The target is a DUF7674 domain-containing protein from Vibrionales, possibly a single domain of it.

Target sequence: MFFEEKMKISPSEVLPAFVDIYPDYREHFIKEADYWIDEKGAISVHSLFSIFSSLVVERFLLGEYEKSEELFGFIDLAIKVGDKEVSNAACTCFVENLVNIASTKTDFELSHFWSLLGPLATEFADNYMAENF

Starting antibody Fv, numbered sequentially along each chain: VH: DVQLQESGPSLVKPSQTLSLTCSVTGDSIPVSALSWIRKFPGNRLEYMGYVDYDGDTNYNPSLKSRISITRDTSKNQYYLDLNSVTTEDTATYYCANSIFDYWGQGTLVTVSA VL: DIVLTQSPATLSVTPGNSVSLSCRASQSVVFLLHWYQQKSHESPRLLIKYASVRESGIPSRFSGSGSGTDFTLSINSVETEDFGMYFCQQQFELPFTFGGGTKLEIK

Computed backbone of the complex, before any changes:
Amino acid sequence: MFFEEKMKISPSEVLPAFVDIYPDYREHFIKEADYWIDEKGAISVHSLFSIFSSLVVERFLLGEYEKSEELFGFIDLAIKVGDKEVSNAACTCFVENLVNIASTKTDFELSHFWSLLGPLATEFADNYMAENF
Amino acid sequence: DVQLQESGPSLVKPSQTLSLTCSVTGDSIPVSALSWIRKFPGNRLEYMGYVDYDGDTNYNPSLKSRISITRDTSKNQYYLDLNSVTTEDTATYYCANSIFDYWGQGTLVTVSA
Amino acid sequence: DIVLTQSPATLSVTPGNSVSLSCRASQSVVFLLHWYQQKSHESPRLLIKYASVRESGIPSRFSGSGSGTDFTLSINSVETEDFGMYFCQQQFELPFTFGGGTKLEIK
């Protein structure tokens, strides 16, 4: 049995995926609902990825790396087959944010995550680093 | 606090256009997305659609060719037009903010010959 | 559209007893499920948001639980002012949809 081609990852699939990877993040997202639910009552996928990136940084700073393969597998999948909004958010609100935090002389460093990146996220991060550092 | 109030005719004839106004008042009159919801006899609620700050709309597909939601920012008013009504459009009509924590009191509109 | 199925349609209860109301979604809404109360001649009132978070000013006897497709509103020690209609509503995708309601009435 093989998986049919993934058509696209829509904005509505992002929150379920994050909560499925890390179920403890459900309460974090509920607490911050005013940030990622817009005035129309709709989900902001850029805000979801931004919150998720911050939570992942906190997890890695505590030395908690469980499900990293699943996490970065989803990021690569979002880049590859996300619709335009999802793919953009995965790059600019997740990957770029991790790089920026690691570059600002915080406790978070490139070594915390770089080897865990999938191929597409690595390509984006390499290009971003080359253009800005 | 924000207050919402629906107004318009209580009786509309079949094939006419149902037109309602939602007036928004409060300490700080926000420019936000506003939704219309209706409740049919028998207690079924139906989300009709919204208009947002930029004037963009989203309508329930069940109503798509008959509904228009607009706004007048100078009056802080929002309008619902529903074309070609039938007796099945008889309902209590509510306006609400688009996260549904503020609702108007509702206005009953009867569609009858 | 996401269909929300509420059960039972009518629930008769003696004040002081506890009840549970069910809402089932035709597909996962994660936790984007809200509960409203509507008494006769009033507009809907938000009780519980995001499946489990009680709205400000709502008595502690109201609580919500569930995720995915299966959600429950619980009312411990029902009071006379609690009788009326209860609706669930999903905010996961447009068009937003409501359940058919549960009427809570005195036994």
């Amino acid at each position: 049995m093989f998986f049919e081609e993934k058509m696209k990852i829509s904005p509505s699939e992002v929150l379920p995926a994050f909560v499925d990877i890390y179920p403890d993040y459900r309460e974090h997202f509920i607490k911050e609902a005013d940030y990622w639910i817009d005035e129309k009552g709709a989900i902001s996928v850029h805000s979801l990825f931004s919150i998720f990136s911050s939570l992942v940084v906190e997890r890695f700073l505590l030395g908690e790396y469980e499900k990293s393969e699943e996490l970065f597998g989803f990021i690569d999948l979002a880049i590859k087959v996300g619709d335009k909004e999802v793919s953009n958010a995965a790059c600019t609100c997740f990957v770029e944010n991790l790089v920026n935090i690691a570059s600002t002389k915080t406790d978070f460093e490139l070594s915390h995550f770089w080897s865990l990146l999938g191929p597409l996220a690595t390509e984006f991060a390499d290009n971003y680093m080359a253009e800005n550092f | 606090d924000v207050q919402l109030q629906e107004s318009g005719p209580s009786l509309v004839k079949p094939s006419q256009t149902l037109s309602l106004t939602c007036s928004v008042t409060g300490d700080s009159i926000p420019v936000s997305a506003l939704s219309w919801i209706r409740k049919f006899p028998g207690n079924r609620l139906e989300y009709m659609g919204y208009v947002d700050y930029d004037g963009d709309t989203n309508y329930n597909p069940s109503l798509k060719s008959r509904i228009s939601i607009t706004r007048d920012t100078s009056k802080n008013q929002y309008y619902l037009d529903l074309n070609s009504v039938t007796t099945e459009d008889t309902a209590t009509y509510y306006c609400a903010n688009s996260i549904f924590d503020y609702w108007g009191q509702g206005t009953l509109v009867t569609v009858s010959a | 559209d996401i269909v929300l199925t509420q059960s039972p349609a009518t629930l008769s209860v003696t004040p002081g007893n506890s009840v549970s109301l069910s809402c089932r979604a035709s597909q996962s809404v994660v936790f984007l499920l809200h509960w409203y109360q509507q008494k006769s001649h009033e507009s809907p009132r938000l009780l519980i948001k995001y499946a489990s978070v009680r709205e400000s000013g709502i008595p502690s006897r109201f609580s919500g639980s569930g995720s995915g497709t299966d959600f429950t509103l619980s009312i411990n020690s029902v009071e006379t002012e609690d009788f009326g209609m209860y609706f669930c509503q999903q905010q996961f995708e447009l068009p937003f949809t409501f359940g058919g309601g549960t009427k809570l009435e005195i036994k």

All structures and binding outcomes here are predictions from modelled interfaces, not measurements.

Trial 1 makes light-chain Tyr50Phe and Phe96Asn. All told, the variant is predicted to bind no differently, and the starting antibody remains the working design. Phe50, in CDR-L2, covers target Ile30, Ala33 and Ile37 just as tyrosine does, suggesting that this hydrophobic patch needs no hydroxyl. Asn96, in CDR-L3, gives up the contact with target Gly41, and light-chain Gln91 loses its hydrogen bond to that residue's backbone, at no evident net cost.

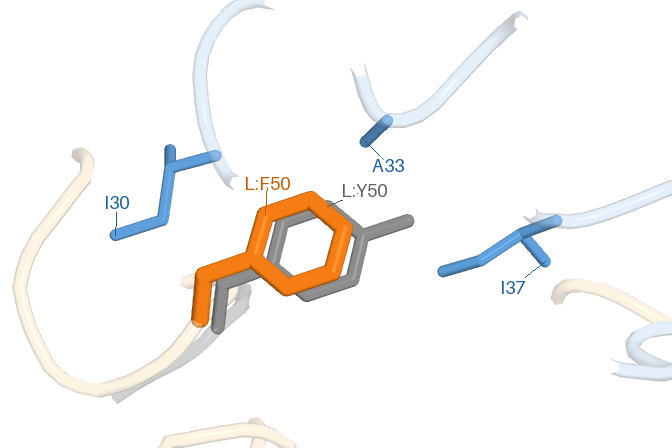
Light-chain Tyr50Phe beside target Ile30, Ala33 and Ile37, with the old side chain gray, the new one orange and target residues blue. Here and below, any dashes link polar atoms that lie close in one sampled model; the text counts only contacts that most of the models share.

Trial 2 combines heavy-chain Ser98Tyr with light-chain Tyr50His. Assuming the antibody acquires both, the complex is expected to be far less stable, and neither is kept. The variant cannot be placed reliably on the target. Tyrosine may be too bulky for the CDR-H3 position where serine meets target Lys40, and histidine may be too polar for the Ile30 patch.

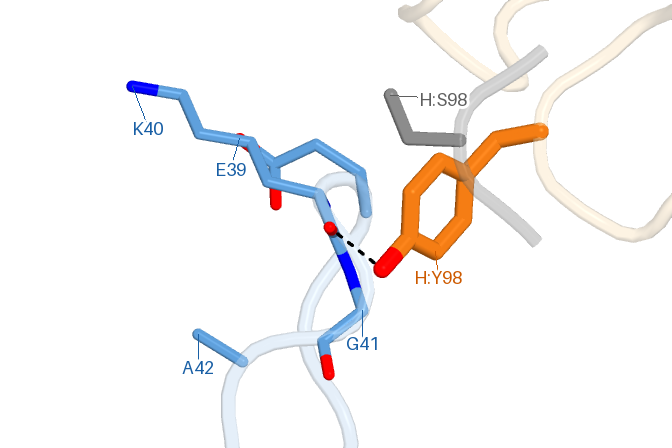
Heavy-chain Ser98Tyr near target Glu39, Lys40, Gly41 and Ala42.

Trial 3 makes heavy-chain Ser32Lys and Ser98Gly. Predicted binding under these edits is improved, and both enter the working design. In CDR-H1, Ser32 has no lasting target contact, whereas Lys32 reaches target Glu39, a suitable neighbour for a positive charge. Gly98 trades serine's contact with target Lys40 for a light brush along Glu39 to Gly41, perhaps giving that loop room. Either edit could account for the gain.

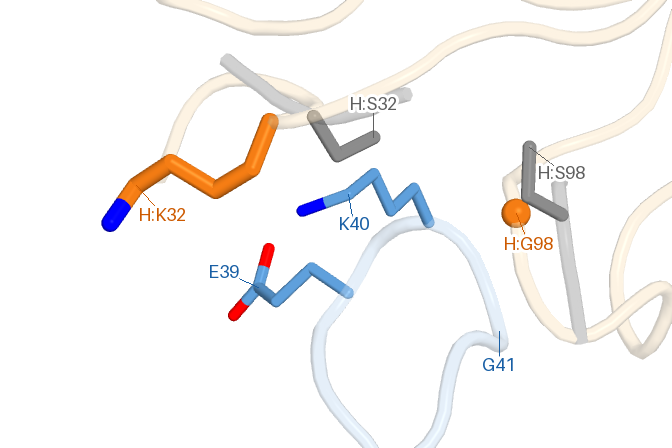
Heavy-chain Ser32Lys and Ser98Gly with target Glu39, Lys40 and Gly41.

Trial 4 tries light-chain Gln91Met and Phe96Asp, both in CDR-L3. They are predicted to render the antibody far less potent at binding, and are dropped. Met91 still lies against target Ile37 and Gly41 but cannot reproduce glutamine's hydrogen bond to the Gly41 backbone. Asp96 loses contact with Gly41. Similar losses are tolerated in trial 1, so the cost may instead come from methionine's fit or from a charge at the interface with no partner.

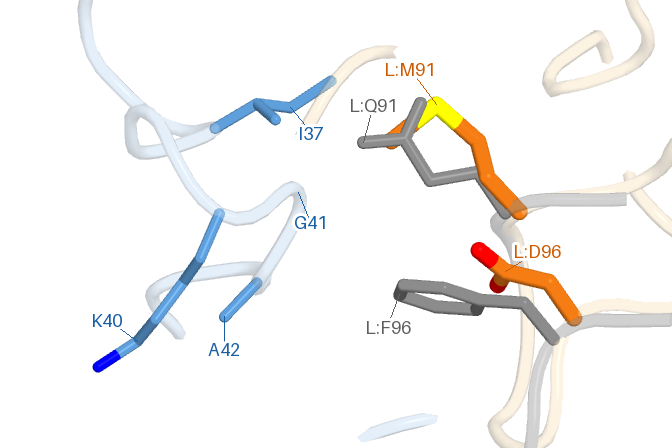
Light-chain Gln91Met and Phe96Asp near target Ile37, Lys40, Gly41 and Ala42.

Trial 5 swaps in heavy-chain Gly98Arg and light-chain Phe31Leu. The antibody ends up a much weaker binder by prediction, so the working design stands. No dependable bound arrangement emerges. In CDR-L1, Phe31 nestles among target Leu15, Arg26, Phe29, Ile30 and Trp36, a largely hydrophobic site that leucine may underfill. Arginine also puts a long, charged side chain beside target Lys40, and the two effects cannot be separated.

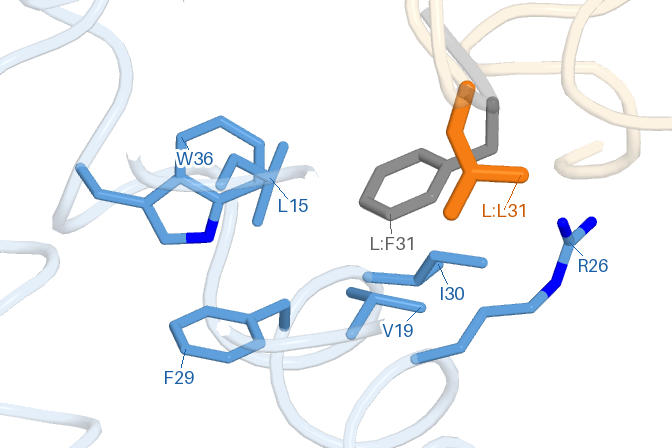
Light-chain Phe31Leu, laid onto the earlier design's pose, among target Leu15, Val19, Arg26, Phe29, Ile30 and Trp36.

Trial 6 pairs heavy-chain Tyr50Gln with light-chain Leu32Lys. Against the target, they make for a far worse predicted binder and are discarded. Again the variant's position on the target is uncertain. The edits remove the CDR-H2 ring that supports target Lys40 and put a charge where the CDR-L1 leucine meets target Trp36 and Ile43. Both plausibly sacrifice nonpolar contact.

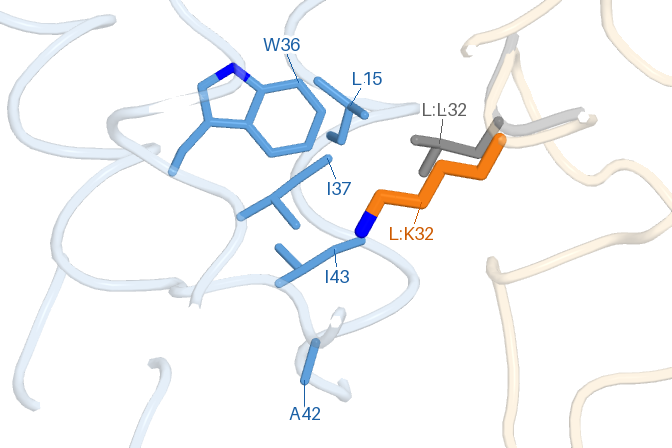
Light-chain Leu32Lys, laid onto the earlier design's pose, near target Leu15, Trp36, Ile37, Ala42 and Ile43.

Trial 7 makes heavy-chain Ala33Tyr and Gly98Arg. All told, the variant is predicted to bind much more weakly, and it is set aside. Tyr33, in CDR-H1, keeps alanine's contact with target Lys40 and adds a hydrogen bond to the Glu39 backbone, while Arg98 bonds to the backbone of target Asp38. However, light-chain Leu32 and Gln91 lose touch with target Ile43 and Gly41, respectively. The added bulk may disturb the loop's seating more than the new bonds repay.

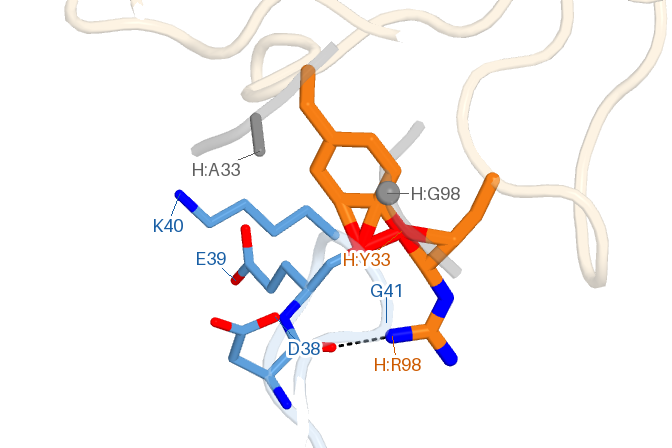
Heavy-chain Ala33Tyr and Gly98Arg along target Asp38, Glu39, Lys40 and Gly41.

Trial 8 combines heavy-chain Gly98Lys with light-chain Ser52Asn. With both, the modelled complex is far less stable, and neither is carried forward. Lys98 presses against target Glu39 and Lys40, which glycine only grazes, but forms no salt bridge. Asn52, in CDR-L2, just skims target Arg26 and Ile30, where serine has no lasting contact. Crowding at heavy-chain 98 is the likelier cause, given the results with tyrosine and arginine.

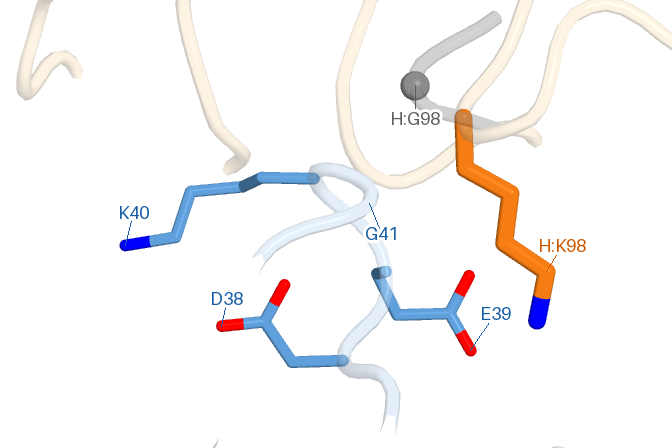
Heavy-chain Gly98Lys beside target Asp38, Glu39, Lys40 and Gly41.

Trial 9 makes light-chain Tyr50Met and Phe96Thr. Predicted binding is severely impaired, leaving the working design unchanged. Met50 retains target Ile30 and Ala33 but misses Ile37, from which light-chain Gln91 also separates. Thr96 loses the contact with target Gly41. Since trial 1 tolerates that loss while keeping a ring at light-chain 50, the broad aromatic cover over Ile37 may be what is missing here.

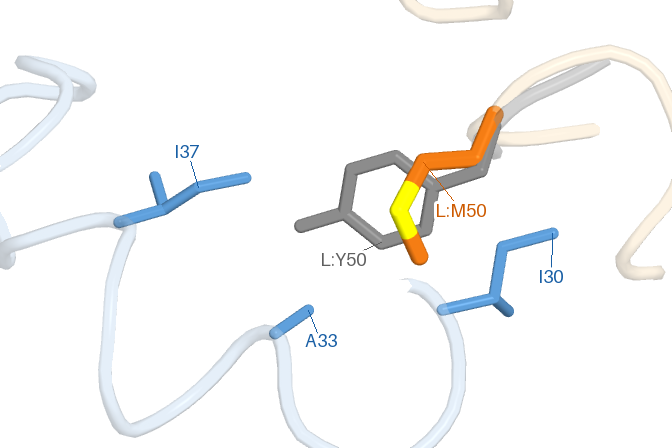
Light-chain Tyr50Met facing target Ile30, Ala33 and Ile37.

Trial 10 pairs heavy-chain Tyr50Phe with light-chain Phe92Val. The edits are expected to render the antibody much less potent at binding, and are not kept. Phe50 still rests against target Lys40. Val92, in CDR-L3, keeps target Ser12 but no longer reaches Pro16, while light-chain Glu93 gains a hydrogen bond to Ser12. These changes do not clearly explain so large a drop, though the lost hydroxyl or valine's short, branched shape could contribute.

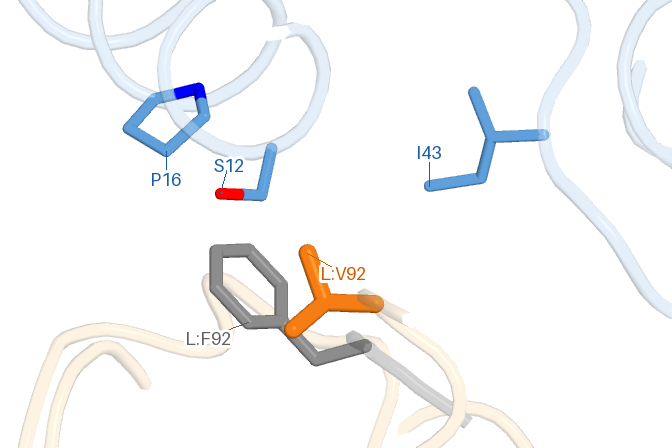
Light-chain Phe92Val near target Ser12, Pro16 and Ile43.

Trial 11 swaps in light-chain Phe92Leu and Leu94His. The antibody ends up a stronger predicted binder, and both edits join the working design. Like valine, Leu92 holds target Ser12 and lets go of Pro16, so the Pro16 contact appears dispensable. His94 extends CDR-L3 to target Ala42, which Leu94 does not steadily reach. Light-chain Glu93 hydrogen bonds to Ser12 and light-chain Leu32 picks up target Leu15. Together these may outweigh light-chain Gln91's looser contact with target Ile37 and Gly41.

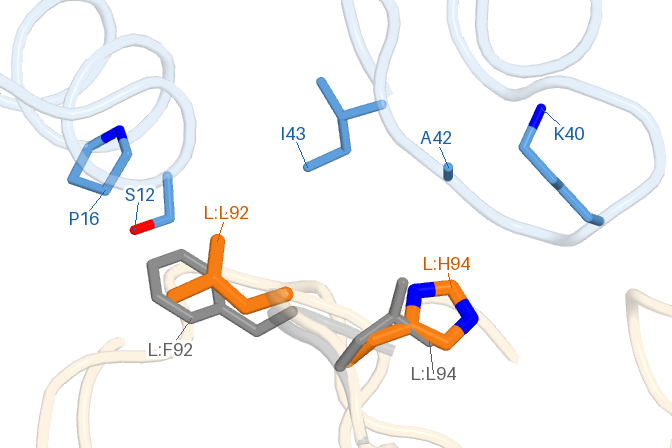
Light-chain Phe92Leu and Leu94His with target Ser12, Pro16, Lys40, Ala42 and Ile43.

Trial 12 makes heavy-chain Gly98Ser and light-chain Ser52Pro. Against the target, they make for a worse binder in the prediction, and both are dropped. Ser98 restores the starting contact with target Lys40, while Pro52 only grazes target Arg26 and Ile30, adding little to serine's faint touch on Arg26. The result fits a preference for glycine at heavy-chain 98, although proline could also strain CDR-L2.

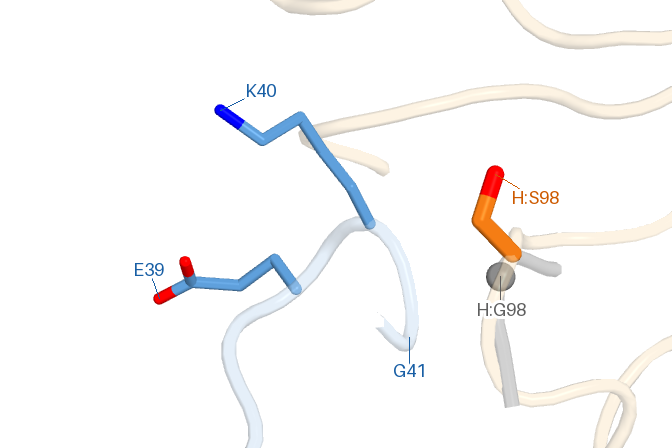
Heavy-chain Gly98Ser beside target Glu39, Lys40 and Gly41.

Trial 13 combines heavy-chain Phe100Leu with light-chain Ser52Asp. All told, the variant is predicted to bind more strongly, and it becomes the working design. Asp52 turns a glancing contact with target Arg26 into a salt bridge, supplying a charge that serine, asparagine and proline lack. New hydrogen bonds link light-chain Tyr50 to Arg26 and light-chain His94 to the target Lys40 backbone, and heavy-chain Asp52 forms a salt bridge with Lys40. Heavy-chain 100, in CDR-H3, has no steady target contact before or after, so the aspartate is the likelier contributor, though it is not tested alone.

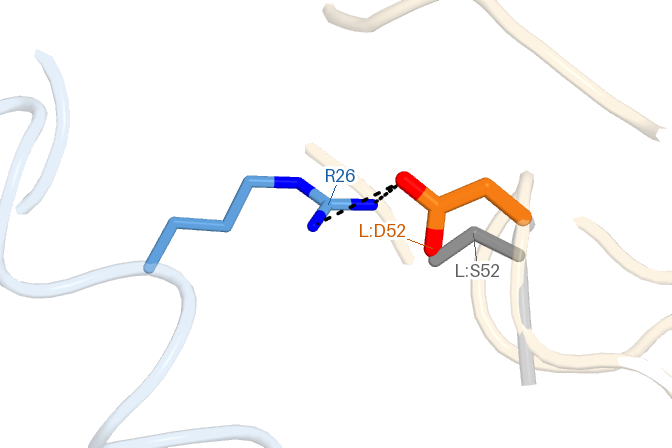
Light-chain Ser52Asp with target Arg26.

Trial 14 makes heavy-chain Tyr53Leu and Ile99Lys. Assuming the antibody acquires both, the complex is expected to be about as stable as before, and the working design stays. Position 53, in CDR-H2, remains clear of the target. In CDR-H3, Ile99 lightly touches target Asp38, Glu39 and Gly41, whereas Lys99 lies against Glu39 and forms a salt bridge with target Asp34. That bridge may only just repay the cost of taking the charges out of water.

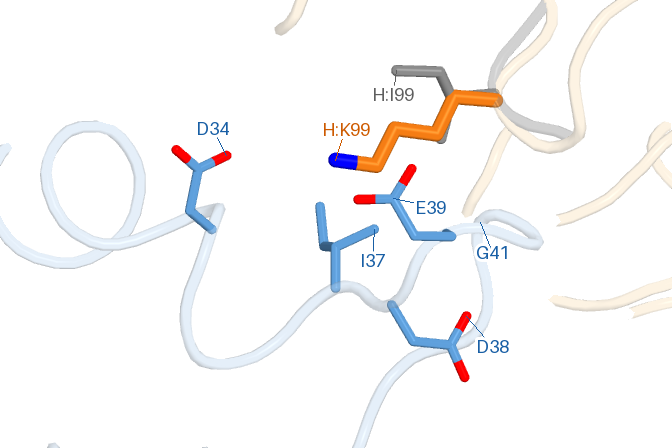
Heavy-chain Ile99Lys near target Asp34, Ile37, Asp38, Glu39 and Gly41.

Trial 15 pairs heavy-chain Ile29Ser with light-chain Val29Ile. Predicted binding is preserved, and the edits are not adopted. These positions, in CDR-H1 and CDR-L1, make no lasting target contact with either side chain, which is consistent with the lack of effect.

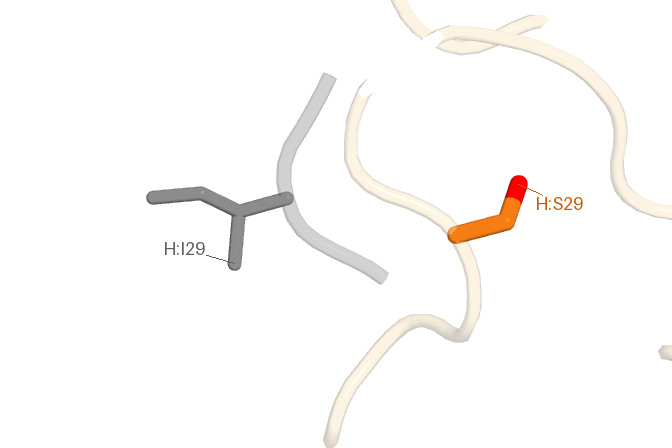
Heavy-chain Ile29Ser, with the old binder laid onto the new pose and no target residue close enough to draw.

Trial 16 tries heavy-chain Gly98Gln and Ile99Leu. They are predicted to render the antibody far less potent at binding, and are discarded. Gln98 leans on target Glu39 and Lys40, Leu99 shifts to a faint contact with target Ile37 and Gly41, and light-chain Tyr50 loses target Ala33. Glutamine is neutral, so size seems a better explanation than charge for the pattern at heavy-chain 98.

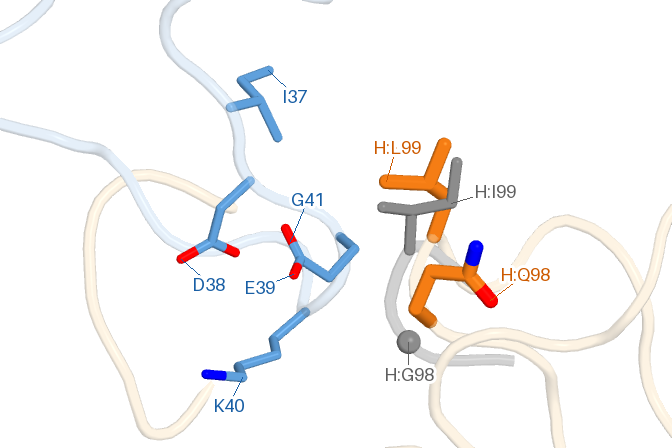
Heavy-chain Gly98Gln and Ile99Leu along target Ile37, Asp38, Glu39, Lys40 and Gly41.

Trial 17 swaps in heavy-chain Gly98Ala and Ile99Leu. The antibody ends up a weaker predicted binder, and neither edit is kept. Ala98 meets target Lys40 and Leu99 settles against Glu39 and Lys40, but light-chain Leu32 and His94 lose target Leu15 and Ala42, respectively. This variant differs from trial 16 only at heavy-chain 98, so alanine is less costly there than glutamine. The remaining deficit could come from either edit.

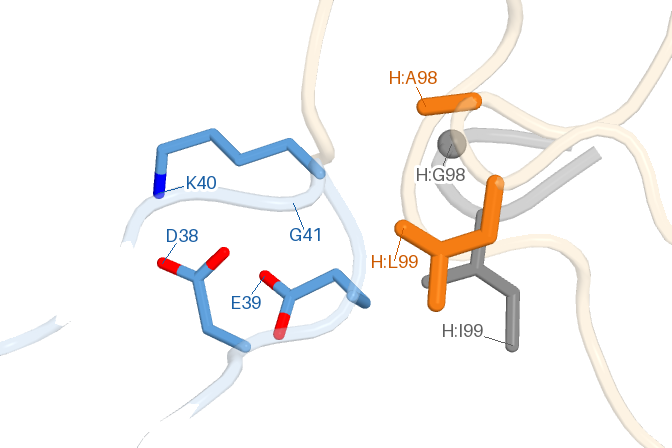
Heavy-chain Gly98Ala and Ile99Leu beside target Asp38, Glu39, Lys40 and Gly41.

The best design overall is the one from trial 13, predicted to bind far better than the start and with a confidently modelled interface. It carries heavy-chain Ser32Lys, Ser98Gly and Phe100Leu, and light-chain Ser52Asp, Phe92Leu and Leu94His.

Final sequence: VH: DVQLQESGPSLVKPSQTLSLTCSVTGDSIPVKALSWIRKFPGNRLEYMGYVDYDGDTNYNPSLKSRISITRDTSKNQYYLDLNSVTTEDTATYYCANGILDYWGQGTLVTVSA VL: DIVLTQSPATLSVTPGNSVSLSCRASQSVVFLLHWYQQKSHESPRLLIKYADVRESGIPSRFSGSGSGTDFTLSINSVETEDFGMYFCQQQLEHPFTFGGGTKLEIK

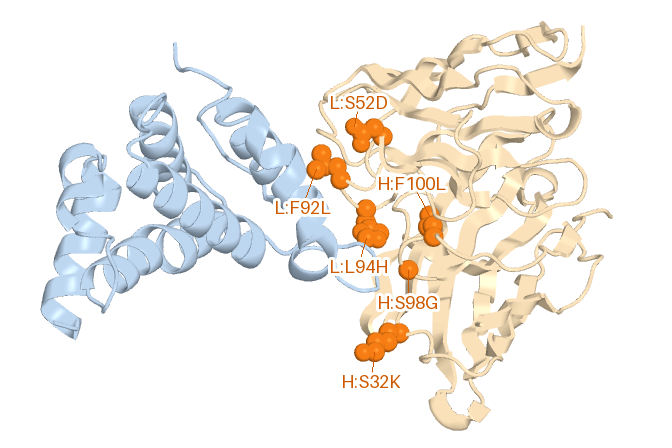
The whole final complex, with the target pale blue, the antibody pale orange and the side chains that differ from the start as orange spheres.

The predictions favor a light chain that covers the target's hydrophobic surface, with phenylalanine at 31 among target Leu15, Phe29, Ile30 and Trp36, leucine at 32 against Leu15 and Trp36, and tyrosine or phenylalanine at 50 over Ile30, Ala33 and Ile37. Around that core they favor light-chain Asp52 opposite target Arg26, Leu92 and Glu93 at target Ser12, and Gln91, His94 and Phe96 along target Lys40 to Ala42.

On the heavy chain, they favor Lys32 beside target Glu39, with a small Ala33, an aromatic Tyr50 and an acidic Asp52 around target Lys40. Glycine is preferred at heavy-chain 98, where variants with small side chains fare worse and those with large ones far worse. Because the edits come in pairs, most of these preferences are inferences. The predictions argue against crowding the target's Asp38 to Gly41 loop, even to gain hydrogen bonds, and against shrinking the light chain's hydrophobic core residues or making them polar.